Designing a minibinder against the methyltransferase RsmD

How can a small protein grip a surface that mixes exposed backbone, hydrophobic side chains and charges? This site on 16S rRNA (guanine(966)-N(2))-methyltransferase RsmD, from a Rhodobiaceae bacterium, offers a strand edge beside a helix and lysine-bearing loops. All structures and outcomes here are computed predictions, plausible but untested by experiment.

Target: MRVVSGKYSGKRLYSPKGRKTRPTTDRVKETLFNLLENSIKINFKDQNILDIFAGSGALGIESLSRGANFCTFVDNSHIAHTNILKNINSLKIESRCELIKTDILGIPKFIKNTLRKIDIVFADPPYKKINLIVKAIKVLSSKGWLKEKVYLVVESAKKEKLQNIEGFDLLVSREVGDSSISIYLSQ

Starting binder: MEEEEEIEEELRFYLRFFLRALRKDKDEDESRRLTVYVNNGNGRFVLFELSPSSPSIRSYDEDSR

Folding the sequences together gives this model.
């Protein structure tokens, strides 16, 4: 997998499932970010990113490459943190990141400057755990992480598409290969 | 005791990767700092502040400030 666009375009990313670029995965990222920038009209500059179920950190890193301000990566596994560390070290972006090793429902209270509250949440939950996103967003809100207007970007298997999320409006949904991309905005 | 050993192992894990990257890049830029929070299993977090010259550890209880 590679960074598709921005400052780190073309740089390789470490991944548990492959060192080589897989067209579907890069295509999913390209489609997702095209929707964000061109359909929804997000400018990544000054945006704070939260990548829950971060895995390799690919979505958060792509956002940083496109000019995002800061990215918090959340994952409970050492394997994910190994890949995220390798990637952020390779790109020398340590100071624009933080890592949280936890189950997302155990996320700590937000204690930073309110300017650091999250603008965009990326969620790619484990197979058959799509409903964990609903619980996660409630916990994140109650713990003070989210700006009043926040985007939620869900990548899932095509067969696991989440339809409705309380407190959010679905803006766009797109299928790419075996994946589904859904982008929501808080009400 | 086991909790303290696990925390120390977590620190060694993150610090090893961090220092390896600095050595590989031959780059001692102090701006290459990384904050890591680790849930220790009781709803408490340990905060690692990784830096080229003075990494630090702090215990963090979400009920305190």
């Amino acid at each position: 997998m590679r960074v598709v666009s921005g400052k780190y375009s073309g740089k390789r990313l470490y991944s548990p499932k492959g060192r080589k670029t897989r067209p579907t995965t890069d295509r999913v990222k390209e489609t997702l970010f095209n929707l964000l920038e061109n359909s929804i009209k997000i400018n990544f500059k000054d945006q704070n990113i939260l990548d829950i179920f971060a895995g390799s950190g690919a979505l958060g890193i792509e956002s940083l490459s496109r000019g995002a301000n800061f990215c918090t990566f959340v994952d409970n596994s050492h394997i994910a943190h190994t890949n995220i560390l390798k990637n952020i070290n390779s790109l020398k972006i340590e100071s624009r990141c933080e890592l949280i090793k936890t189950d997302i429902l155990g996320i700590p209270k937000f204690i930073k400057n309110t300017l650091r509250k999250i603008d965009i949440v990326f969620a790619d939950p484990p197979y058959k755990k799509i409903n964990l996103i609903v619980k996660a967003i409630k916990v994140l809100s109650s713990k003070g992480w989210l700006k009043e207007k926040v985007y939620l970007v869900v990548e899932s298997a095509k067969k696991e598409k989440l339809q409705n999320i309380e407190g959010f409006d679905l803006l766009v949904s797109r299928e790419v290969g075996d994946s589904s991309i859904s982008i929501y905005l808080s009400q | 005791m086991e909790e303290e050993e696990e925390i120390e192992e977590e620190l060694r894990f993150y610090l090893r990767f961090f220092l390896r990257a600095l050595r590989k890049d031959k780059d001692e830029d102090e701006s290459r700092r990384l904050t890591v929070y680790v849930n220790n299993g009781n709803g408490r977090f340990v905060l690692f502040e990784l830096s080229p010259s003075s990494p630090s550890i702090r215990s963090y209880d979400e009920d305190s400030r």

The binder has 65 residues, so any higher residue number is the target's. Its first strand pairs with the backbone of target Leu99 and Lys101, while its helix lies along the target helix from His78 to Asn89. Each mutant is made from the best binder so far, the incumbent, and compared with it.

1. Binder Ala21, in the helix, rests against target Asn89. What follows from swapping alanine 21 to lysine? Prediction: The mutant scores below the incumbent. Lys21 still meets Asn89, but binder Glu10 and Asp25 lose their packing against His78 and Lys92. A long, positive side chain may suit this lysine-rich surface poorly.

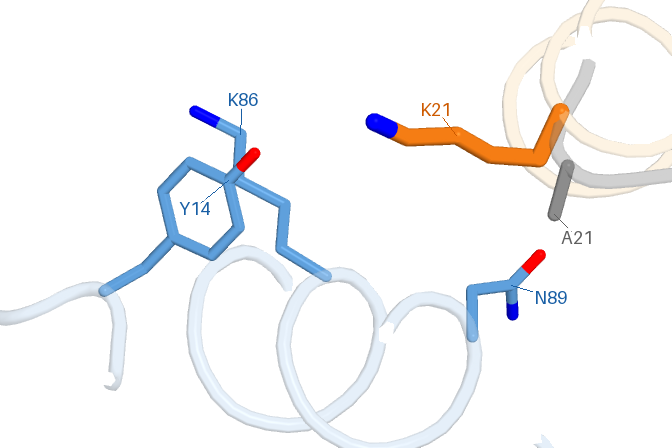
Alanine 21 to lysine, with the old side chain gray, the new one orange, and the target's Tyr14, Lys86 and Asn89 blue. Throughout, dashed lines are the polar contacts of just the one model drawn; only those that persist from model to model count as bonds in the text.

2. Binder Glu10, also helical, hydrogen-bonds to target His78 and forms a salt bridge with Lys101. How does glutamate 10 to tyrosine fare? Prediction: The swap is predicted to impair binding. Tyrosine touches both residues but makes neither bond, suggesting that the carboxylate matters more than bulk.

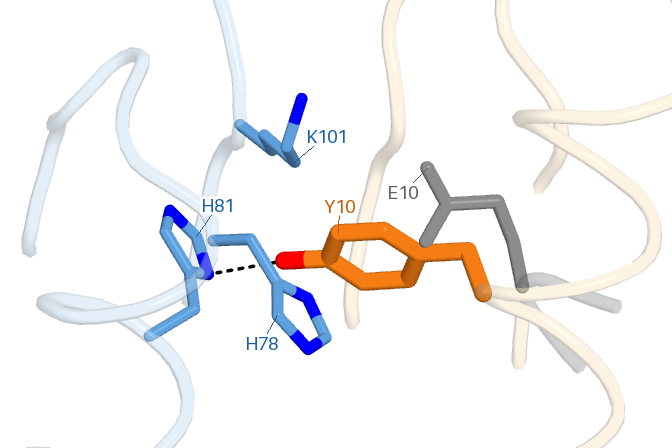
Glutamate 10 to tyrosine, beside target His78, H​is81 and Lys101.

3. Binder Tyr14 contacts target His81 and Leu85, Ala21 meets Asn89, Phe45 covers Thr102 and Pro108, and Glu62 pairs with Lys143. What comes of tyrosine 14 to leucine, alanine 21 to isoleucine, phenylalanine 45 to tryptophan and glutamate 62 to lysine? Prediction: The mutant comes out far behind, and the model cannot place it reliably. Removing the hydrogen bond to His81 and setting a positive charge near Lys143 could both hurt, though no swap is isolated.

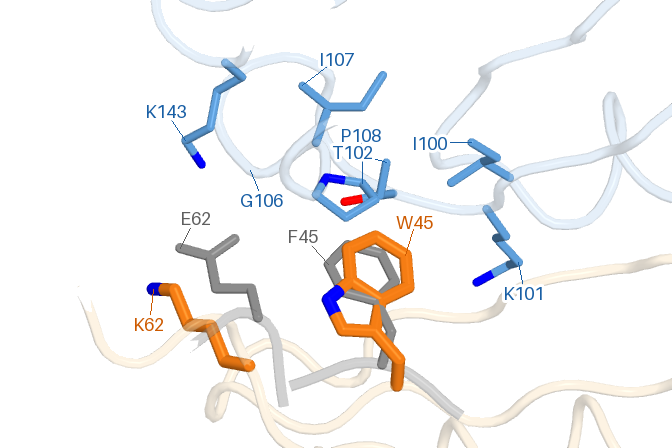
Phenylalanine 45 to tryptophan and glutamate 62 to lysine, near target Ile100, Thr102, Pro108 and Lys143.

4. Binder Phe18 grazes target Asn89 and Glu94, while Arg32 bonds to both. On the first strand, Leu34 sits against Ile88, Glu94 and Cys97, and Val36 against Leu99. What happens with phenylalanine 18 to leucine, arginine 32 to leucine, leucine 34 to valine and valine 36 to isoleucine? Prediction: This mutant is far inferior by the score, with no dependable bound arrangement. Leucine cannot make arginine's polar bonds, and the reshaped strand may fit less well.

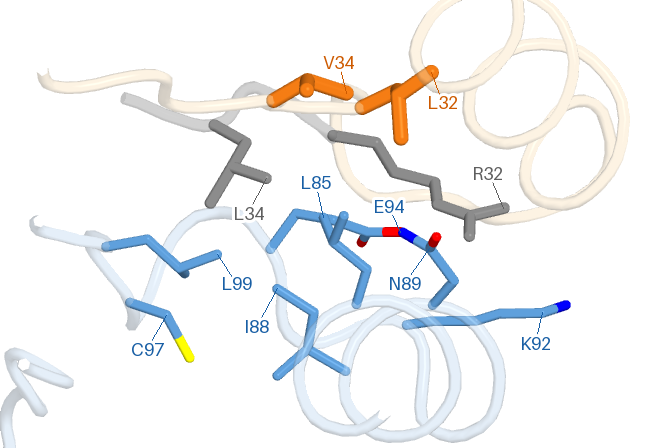
Arginine 32 to leucine and leucine 34 to valine, overlaid on the incumbent's pose near target Ile88, Asn89, Glu94 and Cys97.

5. Binder Asn39, on the first strand, hydrogen-bonds to target Thr102 and the Lys101 backbone. What does asparagine 39 to aspartate do? Prediction: The mutant scores about level, and the incumbent stays. The similarly shaped aspartate keeps both bonds, which probably explains the tie, although binder Glu10 and Val38 lose some packing.

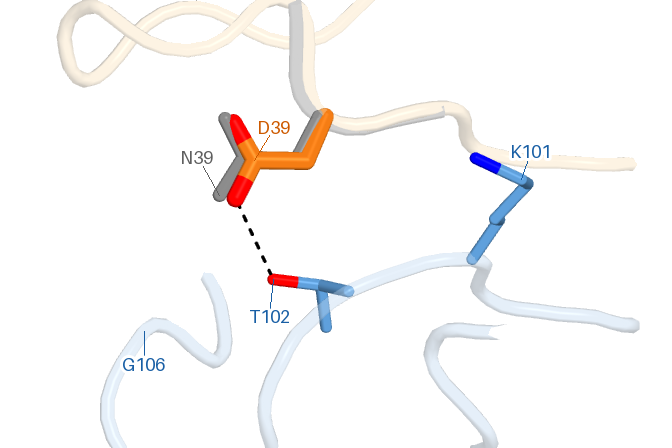
Asparagine 39 to aspartate, beside target Lys101, Thr102 and Gly106.

6. Binder Lys26 lies in a loop without lasting target contact. What is the effect of lysine 26 to glycine? Prediction: Modelled binding is essentially unchanged, and the swap is not kept. Glycine also stays clear of the target, and the packing lost at binder Glu10, Asp25 and Val38 apparently costs little.

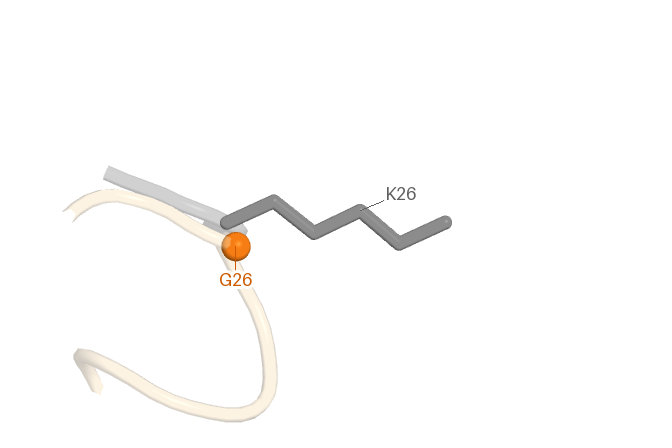
Lysine 26 to glycine, with no target residue near enough to draw.

7. Binder Asp25 touches target Lys92, Arg32 bonds to Asn89 and Glu94, Arg33 shares a backbone hydrogen bond with Ser95, and Phe45 covers Thr102 and Pro108. What about aspartate 25 to proline, arginine 32 to glutamine, arginine 33 to leucine and phenylalanine 45 to valine? Prediction: The mutant scores far below the incumbent, and its position on the target is uncertain. Proline may distort the helix end, glutamine cannot form a salt bridge, and valine covers less surface, so any of these could contribute.

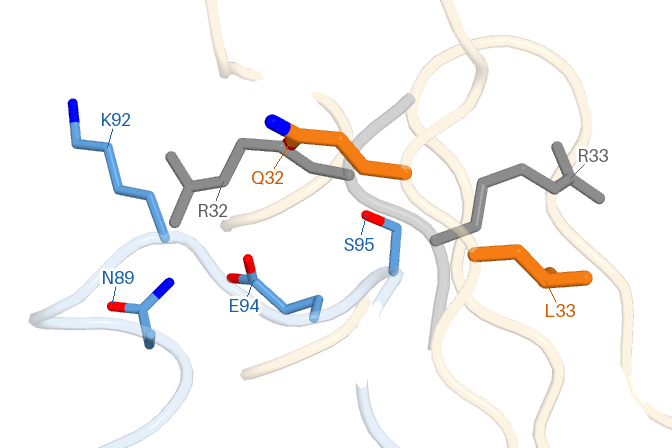
Arginine 32 to glutamine and arginine 33 to leucine, near target Asn89, Lys92, Glu94 and Ser95.

8. Binder Phe17 lies between the two helices, against target Thr82, Leu85 and Lys86. How does phenylalanine 17 to isoleucine compare? Prediction: The mutant is predicted to bind more tightly and becomes the incumbent. Ile17 keeps Thr82 and Leu85, binder Phe18 now reaches Leu85, and Phe45 gains Ile107. Binder Phe13 and Tyr14 leave Leu85, and Arg33 loses its backbone bond. The smaller side chain may let the helices settle together more comfortably.

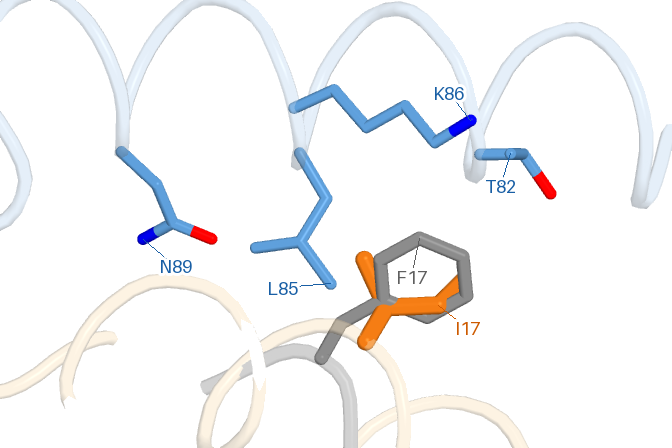
Phenylalanine 17 to isoleucine, beside target Thr82, Leu85, Lys86 and Asn89.

9. Binder Glu10 bonds to target His78 and Lys101, Asp27 now pairs with Lys92, Arg33 skims Glu94 and Ser95, and Val36 meets Leu99. What results from glutamate 10 to isoleucine, aspartate 27 to glutamine, arginine 33 to serine and valine 36 to lysine? Prediction: The swaps are predicted to impair binding severely, and no trustworthy complex emerges. Likely causes are the removal of salt-bridging acids and a charge placed against hydrophobic Leu99.

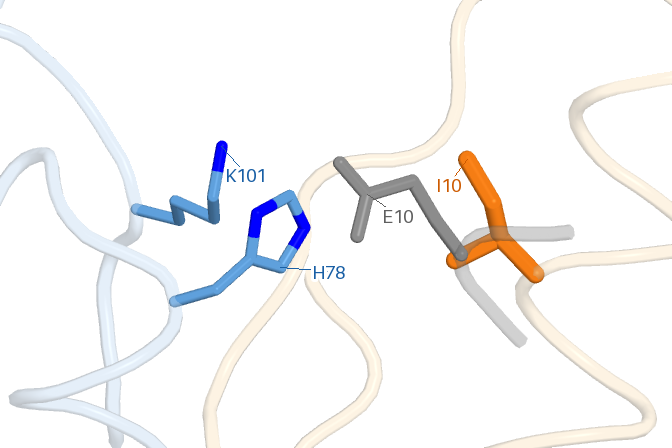
Glutamate 10 to isoleucine, overlaid on the incumbent's pose near target His78 and Lys101.

10. Binder Asn39 still bonds to target Lys101 and Thr102. How does asparagine 39 to aspartate fare alongside Ile17? Prediction: The two designs score about the same, so the incumbent stays. Aspartate again reproduces the contacts, suggesting that either an amide or a carboxylate serves here.

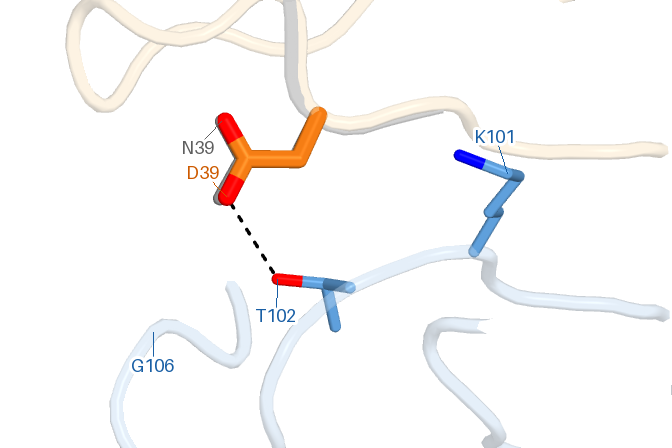
Asparagine 39 to aspartate, with target Lys101, Thr102 and Gly106.

11. Binder Phe18, in the helix, now leans on target Leu85. What does phenylalanine 18 to isoleucine bring? Prediction: The mutant is predicted to bind much more weakly. Ile18 makes no lasting target contact, binder Phe45 leaves Ile107, and Tyr60 loses Pro108 and Lys109, although Tyr14 and Val38 regain packing. Isoleucine probably lacks the ring's reach, so a swap that suits one position need not suit its neighbor.

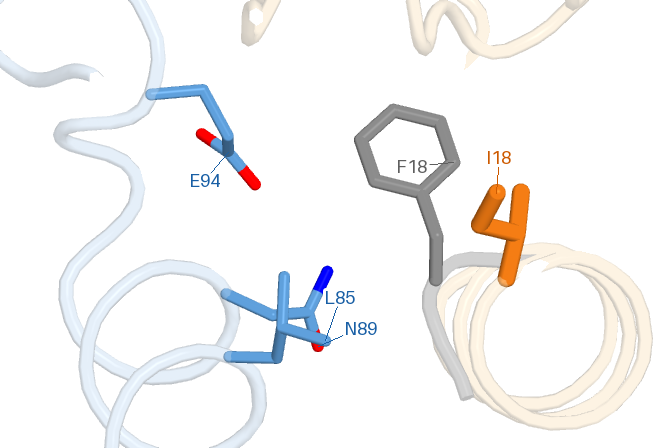
Phenylalanine 18 to isoleucine, near target Leu85, Asn89 and Glu94.

12. Binder Arg65, at the chain's end, touches target Ile111. Where does arginine 65 to glutamine leave the design? Prediction: It comes out roughly even, and the swap is not retained. Glutamine touches Ile111 too, so this contact seems not to need a charge.

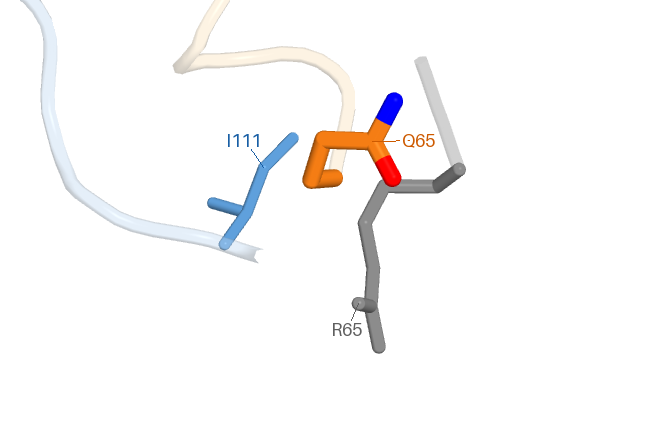
Arginine 65 to glutamine beside target Ile111, with the old binder overlaid on the new pose.

13. Binder Ile17 contacts target Thr82 and Leu85, Leu22 brushes Asn89 and Glu94, Arg32 bonds to that same pair, and Arg65 touches Ile111. What follows from isoleucine 17 to threonine, leucine 22 to methionine, arginine 32 to glutamate and arginine 65 to lysine? Prediction: The mutant comes out far behind. Thr17 keeps only Leu85, Met22 remains peripheral, Glu32 merely grazes Ser95, and Lys65 loses contact. Binder Phe18 also leaves Leu85, amid other shifts. Charge reversal beside Glu94 is a plausible cause, but it is not tested alone.

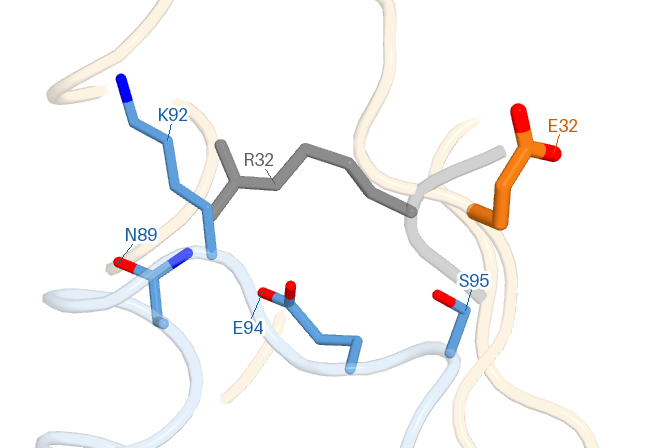
Arginine 32 to glutamate, near target Asn89, Lys92, Glu94 and Ser95.

14. Binder Glu2 and Asn40 have no stable target contacts, Asn39 bonds to Lys101 and Thr102, and Phe45, on the second strand, covers Ile100, Thr102, Ile107 and Pro108. What comes of glutamate 2 to serine, asparagine 39 to aspartate, asparagine 40 to leucine and phenylalanine 45 to tryptophan? Prediction: The mutant scores above the incumbent and replaces it. Ser2 and Leu40 stay off the target, Asp39 keeps its bonds, and Trp45 retains all but Ile107. Binder Phe13, Val38 and Glu62 gain packing against His81, Lys101 and Pro108 respectively, while Tyr60 loses Pro108 and Lys109. The larger ring may adjust the fit, or leucine may steady the strand. Only Asp39 has been tried alone, with neutral results.

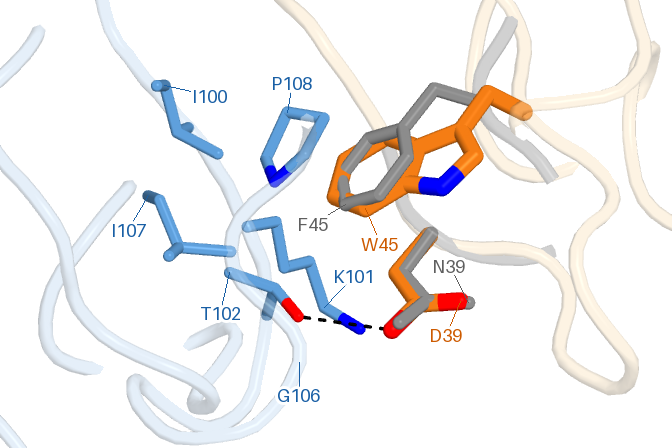
Phenylalanine 45 to tryptophan and asparagine 39 to aspartate, near target Ile100, Lys101, Thr102 and Pro108.

15. Binder Phe13 lies against target His78, His81 and Thr82, Phe18 meets Leu85, Asp25 skims Asn89 and Lys92, and Asp27 pairs with Lys92. What happens with phenylalanine 13 to histidine, phenylalanine 18 to methionine, aspartate 25 to glutamate and aspartate 27 to serine? Prediction: The mutant is far inferior by the score. His13 keeps only His78 and Ser27 loses the salt bridge, though Met18 holds Leu85 and Glu25 reaches Asn89. Binder Glu10, Ile17 and Ala21 also lose packing, suggesting that the swaps together loosen the helix's grip.

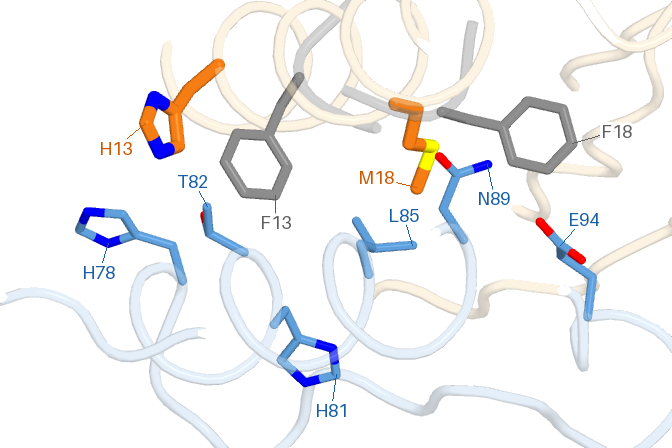
Phenylalanine 13 to histidine and phenylalanine 18 to methionine, near target His78, His81, Thr82 and Leu85.

The best design is mutant 14, which scores far above the start and has a confidently predicted interface. It carries Ser2, Ile17, Asp39, Leu40 and Trp45.

Final binder: MSEEEEIEEELRFYLRIFLRALRKDKDEDESRRLTVYVDLGNGRWVLFELSPSSPSIRSYDEDSR

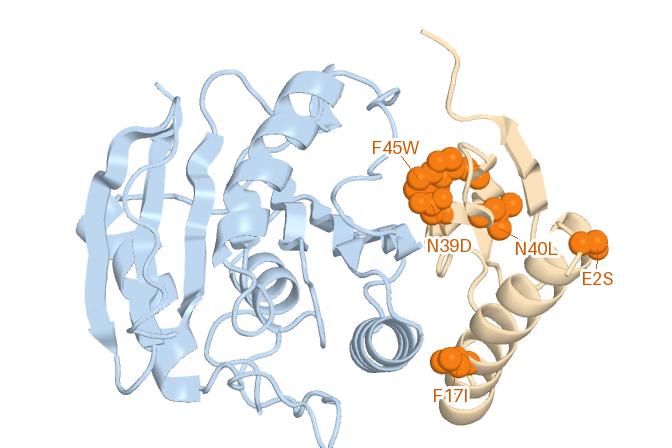
The final complex, with the target pale blue, the binder pale orange and the changed side chains as orange spheres.

The predictions favor a binder strand paired with target Leu99 and Lys101, with hydrophobic Leu34 and Val36 against the target and either asparagine or aspartate at 39 bonding to Thr102. An aromatic residue at binder position 45 covers Ile100 and Pro108. In the binder helix, they favor compact isoleucine at 17 and far-reaching phenylalanine at 18 around target Leu85, with Phe13 and Tyr14 beside His81. Complementary charges border this core: binder Glu10, Asp27 and Glu62 meet target Lys101, Lys92 and Lys143, and binder Arg32 meets Glu94.

Single swaps argue against tyrosine at binder position 10, isoleucine at 18 and lysine at 21. Combined swaps suggest, less directly, that a binder should avoid removing or reversing those paired charges, or pressing a charge against target Leu99.